# Designing a nanobody against Yersinia SpiC

The target is the pathogenicity island chaperone protein SpiC from Yersinia.

Target sequence: MRNILEMQPLVSDIDLSDVNLIHFNLKDIPSKAIDYGHSICIGVFLVDRKAISDATIRYITLLLMSLEETQDFALQLSLDSWWLWYRNTVEANTDMQHELSIKIEQLYGFIQYLYSLVTMINSPKNKNLFKARIATGGVIP

Starting nanobody, numbered sequentially along the chain: QVQLQESGGGLVQAGGSLRLSCAASGSSISSYVMTWYRQAPGKQREWVATMFSTGVTMYASSVEGRFTLSRDNAKNTVYLQMNSLKPEDTAVYYCNLYRFFRDYWGQGTQVTVSS

Structure prediction before any mutation:
Amino acid sequence: MRNILEMQPLVSDIDLSDVNLIHFNLKDIPSKAIDYGHSICIGVFLVDRKAISDATIRYITLLLMSLEETQDFALQLSLDSWWLWYRNTVEANTDMQHELSIKIEQLYGFIQYLYSLVTMINSPKNKNLFKARIATGGVIP
Amino acid sequence: QVQLQESGGGLVQAGGSLRLSCAASGSSISSYVMTWYRQAPGKQREWVATMFSTGVTMYASSVEGRFTLSRDNAKNTVYLQMNSLKPEDTAVYYCNLYRFFRDYWGQGTQVTVSS
Repeated sequence: MRNILEMQPLVSDIDLSDVNLIHFNLKDIPSKAIDYGHSICIGVFLVDRKAISDATIRYITLLLMSLEETQDFALQLSLDSWWLWYRNTVEANTDMQHELSIKIEQLYGFIQYLYSLVTMINSPKNKNLFKARIATGGVIP
Repeated sequence: QVQLQESGGGLVQAGGSLRLSCAASGSSISSYVMTWYRQAPGKQREWVATMFSTGVTMYASSVEGRFTLSRDNAKNTVYLQMNSLKPEDTAVYYCNLYRFFRDYWGQGTQVTVSS
């Protein structure tokens, strides 16, 4: 895992002091990686919990659930920060370095899209008034 | 290759109604996340409403209860029904489609609400 990350153009500041977790920067975005053997998980910082409304997080959650290409993405709240996680399944007979390079470029593009989306949606006026309408067409209690 | 065309904008008195259309060509809209944004002169672009590919809708607090999204898959078109219009709804309204790590924008349609 580490050598593959070292070869990625967007990756810098690799920190191996944690035995189970590789810390690094994706350009200027705090990031981390976990090698589970059968899959590789990459997490990137999205936003501080205090800087985003619950309604905006629900929006992003619905976005991730609604599209086939985002099925391997998930949000995690960790220590008052929201993180975007991507899971890549390790496949035999693949060029892991090339495959990971493509996925890292896609992940970077997507987090930039989410930053732009948050800027356009996340406002104090919307913080407590958003309610997702699911199946019933009504307010979710 | 997706192309979007907004229509239905215009001048309307406060309290009036308009229906905006976003017609898509080059791909079916049923699998896209469909969003309306608006931008008034000198202001930042503002989120208005979204219809997710599942059909779930969300609205900005400023338009909740007054604006309604609908979709006609046969016509490959999304509609924004705008009721009880206020002068502060005056803006260029943009349709956006998102899928496959790409978004597509229309050219915008002007809505002007006079007091």

All structures and binding outcomes here are computed, and none has been tested by experiment.

## Round 1: V56D

What happens when the nanobody's V56, in CDR2, becomes aspartate?

Prediction: V56D is predicted to bind far more weakly. Valine rests against L62 on a target helix, while the mutant has no reliable docked structure. A negative charge is probably a poor partner for that greasy leucine.

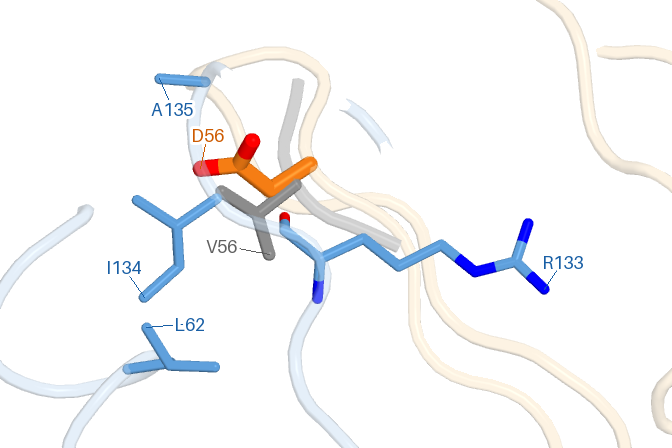
V56D overlaid on the earlier pose near target L62 and R133, with the old side chain gray, the new one orange and target residues blue. Here and below, any dashes link polar atoms that lie close in one sampled model; the text goes by what most predictions agree on, which may be fewer bonds.

## Round 2: T50G

How does glycine fare in place of T50, also in CDR2?

Prediction: The effect is strongly negative. T50 both hydrogen-bonds to the target's Y59 and packs against it. Glycine has no side chain for either job, which may be why the model cannot settle on a binding mode.

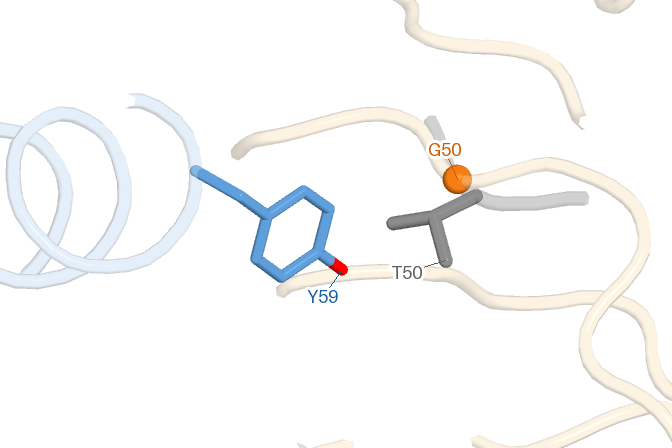
T50G beside target Y59.

## Round 3: T50N

What about asparagine at the same position?

Prediction: T50N is expected to impair binding severely, leaving the complex uncertain. Asparagine can form hydrogen bonds, but its flat amide differs in reach and shape from threonine's hydroxyl and methyl. Polarity alone seems insufficient beside target Y59.

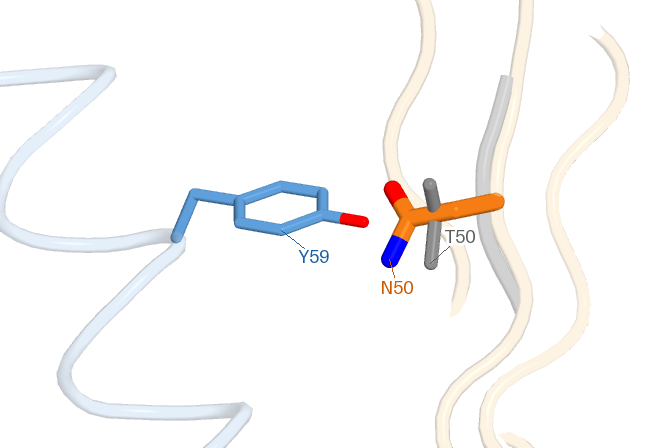
T50N overlaid on the earlier pose at target Y59.

## Round 4: Y98I

What does isoleucine do in place of Y98, in CDR3?

Prediction: Y98I is predicted to bind much more weakly, with no dependable pose. The tyrosine lies against a largely hydrophobic patch formed by target L63, L67, F110 and Y113. Isoleucine is hydrophobic too, but probably too short to span it.

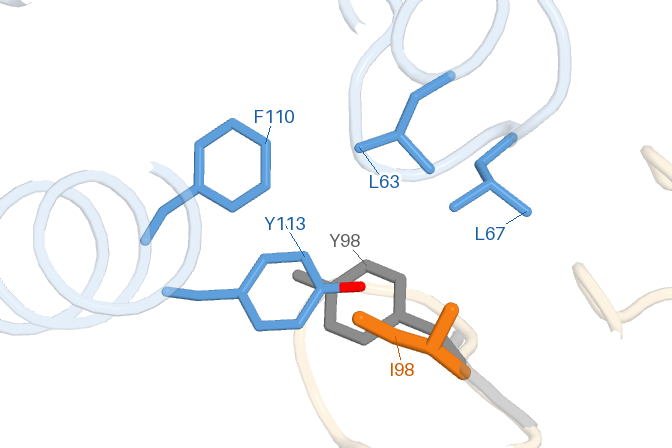
Y98I overlaid on the earlier pose among target L63, L67, F110 and Y113.

## Round 5: F52D

How does the design respond to aspartate at F52, in CDR2?

Prediction: The effect is large and negative. F52 covers Y59, L62, L63 and S66 along one target helix, and the mutant cannot be placed with confidence. Aspartate likely gives up that broad packing while bringing charge to a mostly nonpolar surface.

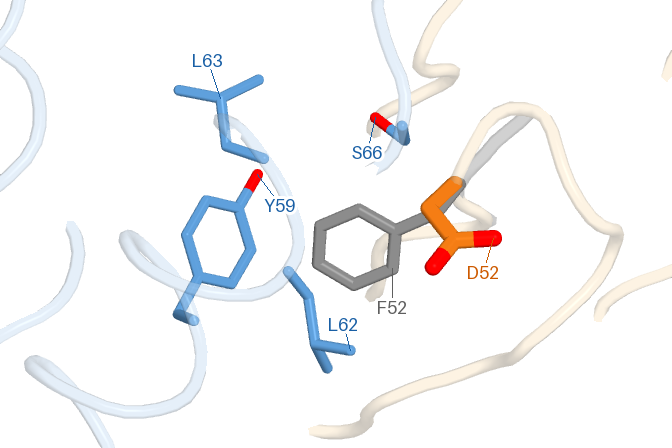
F52D overlaid on the earlier pose at target Y59, L62, L63 and S66.

## Round 6: V56R

What if position 56 carries arginine?

Prediction: V56R is expected to impair binding greatly and yields no trustworthy complex. Both charges have now fared badly here, suggesting that the contact with target L62 calls for a nonpolar partner.

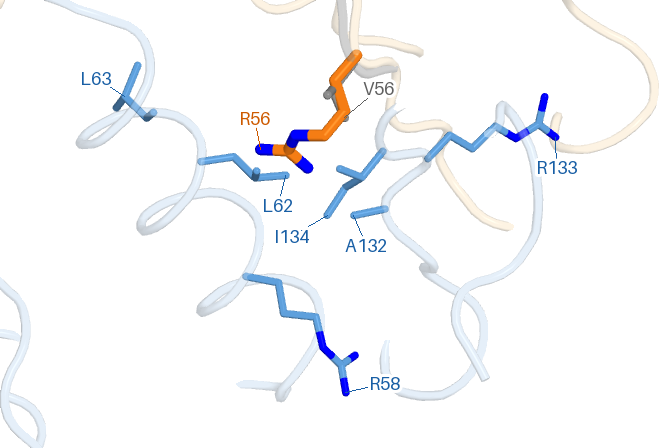
V56R overlaid on the earlier pose near target R58, L62 and R133.

## Round 7: T50W

How does tryptophan do at position 50?

Prediction: T50W is predicted to bind far more weakly, and its placement is unresolved. The bulky ring may crowd target Y59, and it lacks threonine's hydroxyl. With glycine and asparagine also unsuccessful, this site appears to need a precise fit.

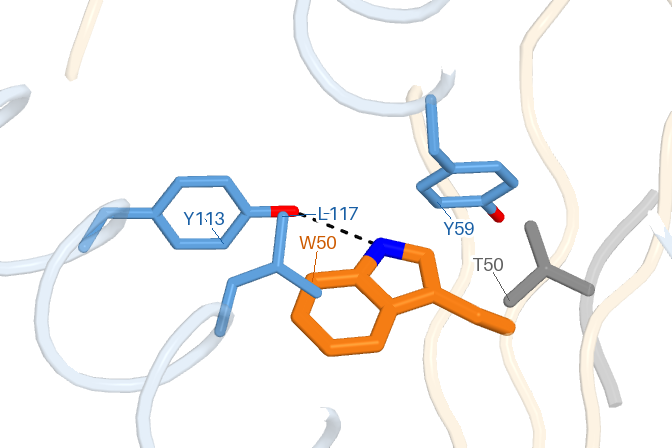
T50W with target Y59, Y113 and L117.

## Round 8: R99Y

What follows from swapping R99, in CDR3, for tyrosine?

Prediction: The effect is sharply negative. R99 forms salt bridges with E68 and E69 in a target loop and leans on L67. Tyrosine cannot pair with those acidic residues in the same way, a plausible reason why no convincing pose emerges.

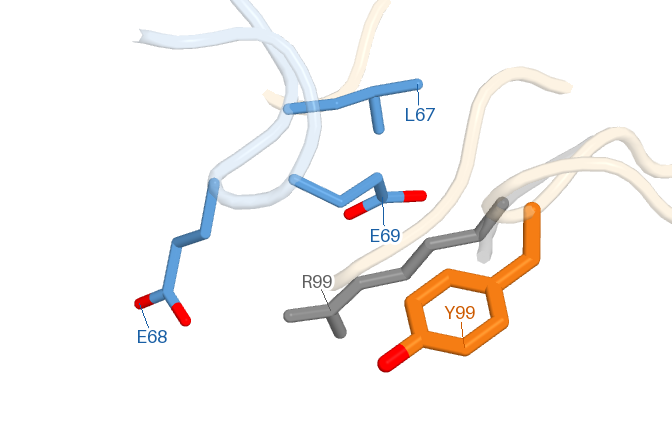
R99Y overlaid on the earlier pose at target L67, E68 and E69.

## Round 9: V56S

Where does serine at position 56 take the design?

Prediction: V56S is expected to bind much more weakly, again without a clear docking position. Serine is small and neutral, so charge and bulk cannot be the only problems here. Losing valine's hydrophobic surface against target L62 probably matters.

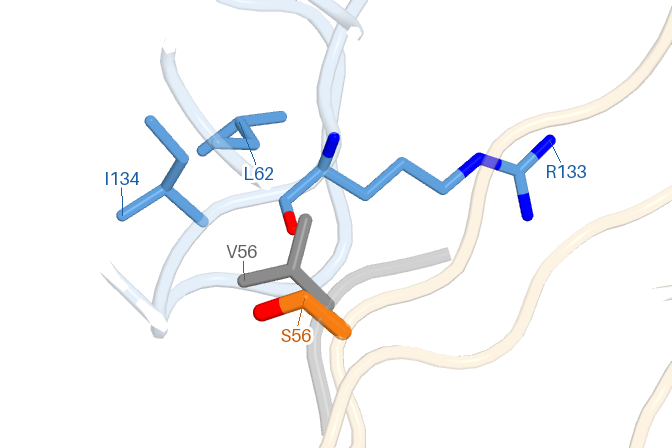
V56S overlaid on the earlier pose near target L62, R133 and I134.

## Round 10: V56Y

And tyrosine at position 56?

Prediction: V56Y is predicted to impair binding heavily. Tyrosine offers plenty of packing surface, yet the model finds no secure arrangement. Taken together, the substitutions suggest that the space beside target L62 suits something both compact and nonpolar.

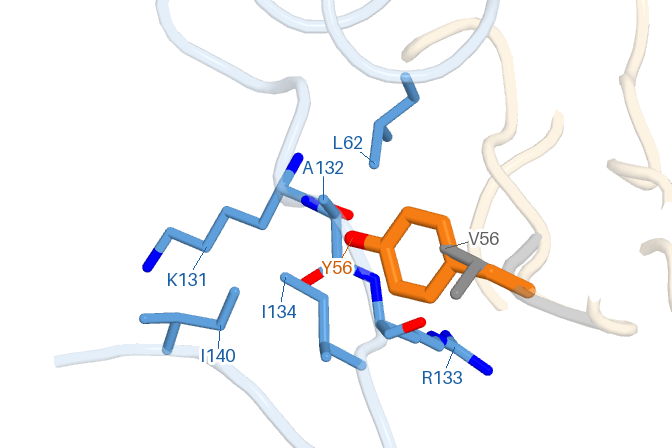
V56Y overlaid on the earlier pose near target L62, A132 and I134.

## Round 11: Y98L

What does leucine bring to position 98?

Prediction: The effect is strongly negative, and the pose is unreliable. Leucine branches differently from isoleucine, but it too seems unable to replace a flat ring against target L63, L67, F110 and Y113.

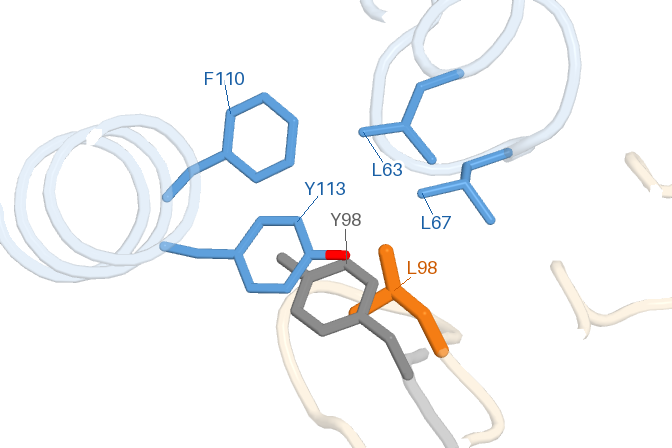
Y98L among target L63, L67, F110 and Y113.

## Round 12: M58K

How does lysine compare with M58, in CDR2?

Prediction: M58K is predicted to bind far more weakly. Methionine lies against target Y59 and L62, whereas the mutant has no well-defined complex. Lysine is similarly flexible, but its charged tip is probably unwelcome there.

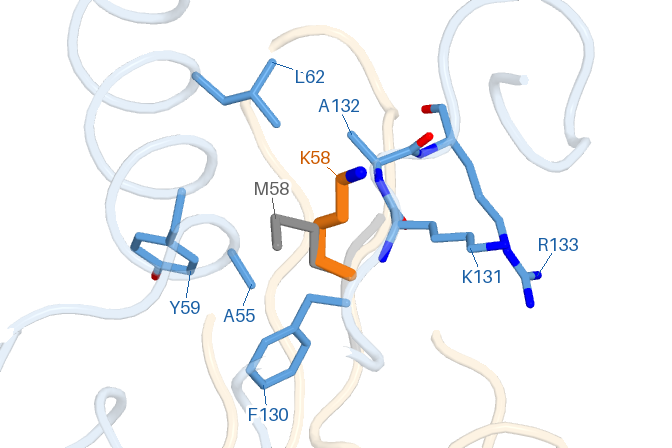
M58K overlaid on the earlier pose near target A55, Y59 and L62.

## Round 13: M58Q

What about glutamine at position 58?

Prediction: M58Q is expected to impair binding greatly, with docking left in doubt. Glutamine is uncharged and close to methionine in size, so its polar amide is the likely mismatch with target Y59 and L62.

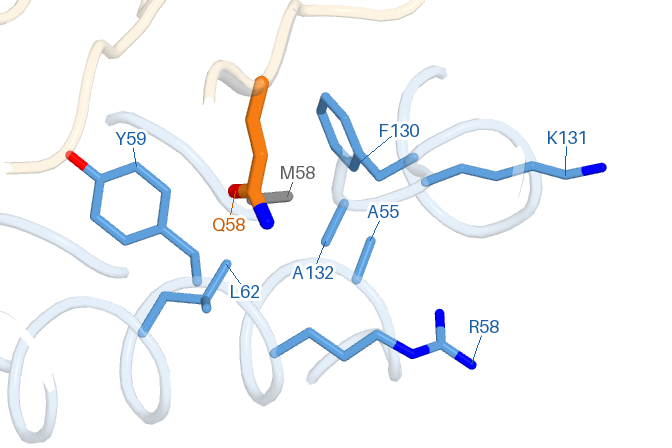
M58Q overlaid on the earlier pose near target R58, Y59 and L62.

## Round 14: Y98V

What happens with valine at position 98?

Prediction: Y98V is predicted to bind much more weakly and gives no credible pose. Smaller still than leucine or isoleucine, valine would presumably leave much of the target patch around L63 and F110 uncovered.

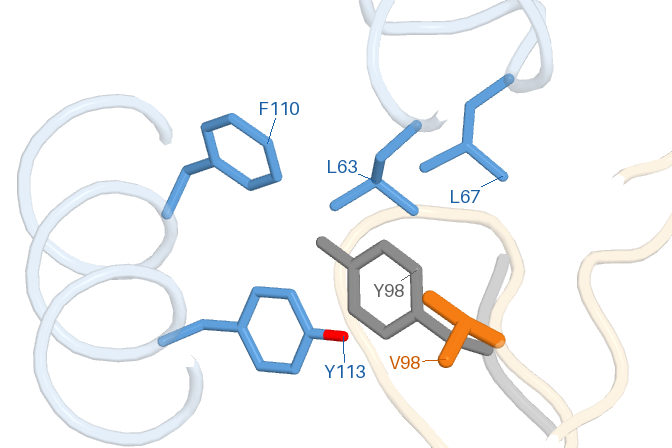
Y98V among target L63, L67, F110 and Y113.

## Round 15: Y98F

How does phenylalanine fare at position 98?

Prediction: Y98F is predicted to improve binding, and it becomes the working design. Phenylalanine keeps tyrosine's contacts with target L63, L67, F110 and Y113. Given the aliphatic results, the ring appears essential, while shedding the hydroxyl may suit these hydrophobic surroundings.

The modelled interface also shifts elsewhere. The nanobody's V56 meets target A132, and its T57 hydrogen-bonds to the backbone of target R133. Its R99 loses the salt bridge to E68, so the gain may not be purely local.

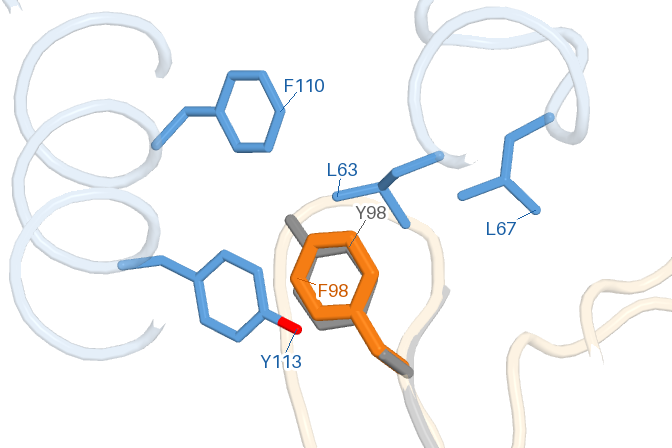
Y98F among target L63, L67, F110 and Y113.

## Round 16: T54N

With Y98F in place, what does asparagine do at T54, in CDR2?

Prediction: T54N is expected to bind more tightly and joins Y98F in the working design. Threonine packs against target S66, but asparagine only grazes it, so the local contact does not explain the gain.

Further away, the nanobody's D103 now rests on target Y113 and its W105 on M120. The hydrogen bond from its T35 to target Y59, seen in the starting design, also returns. A small adjustment of the whole pose may be responsible.

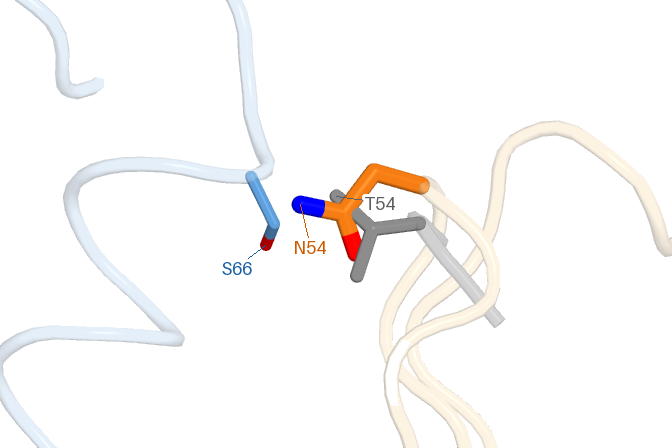
T54N beside target S66.

## Round 17: M58Y

What does tyrosine at position 58 do to the Y98F/T54N design?

Prediction: The effect is large and negative, so the working design keeps M58. No dependable complex is found, perhaps because a rigid ring cannot mould itself to target Y59 and L62. Alongside lysine and glutamine, this suggests a need for both flexibility and nonpolar character.

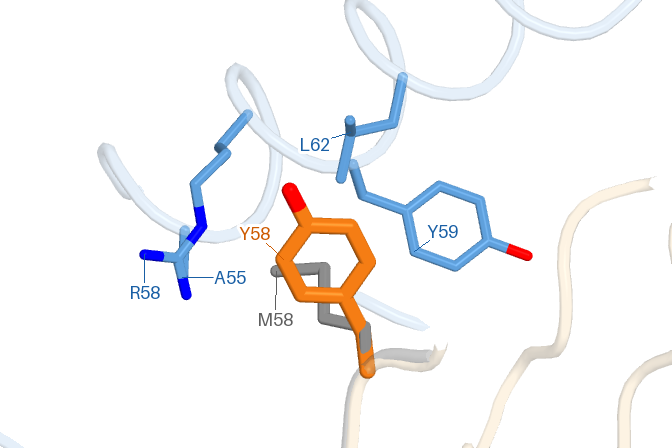
M58Y overlaid on the earlier pose near target A55, R58, Y59 and L62.

## What the predictions favor

The best design overall is T54N/Y98F. It has a confidently modelled interface and is predicted to bind far more tightly than the starting nanobody.

Final sequence: QVQLQESGGGLVQAGGSLRLSCAASGSSISSYVMTWYRQAPGKQREWVATMFSNGVTMYASSVEGRFTLSRDNAKNTVYLQMNSLKPEDTAVYYCNLFRFFRDYWGQGTQVTVSS

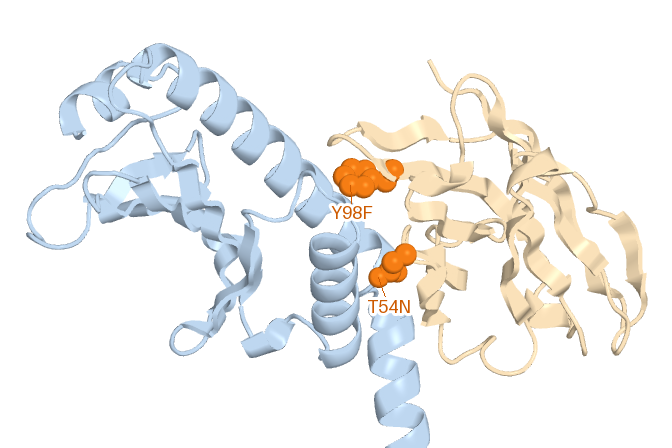
The final complex, with the target pale blue, the nanobody pale orange and the T54N/Y98F side chains as orange spheres.

The predictions favor close hydrophobic packing on the target helix bearing Y59, L62 and L63. On the nanobody, that means aromatic F52, compact V56 and flexible M58, with T50 hydrogen-bonding to Y59. Position 98 needs a ring for the neighbouring patch, and phenylalanine is preferred over tyrosine. At the edge, R99 supplies a positive charge for target E69, and asparagine is favored over threonine at 54 despite making little contact.

Other modelled contacts were never tested by mutation. The nanobody's F101 packs against target F73 and F110, its framework residues Y37, R45, W47 and W105 gather around M120, and its E46 pairs with K125.

The changes to avoid, by these predictions, are charge at nanobody positions 52, 56 or 58, polar or bulky replacements at 56 or 58, aliphatic residues at 98, and giving up T50 or R99.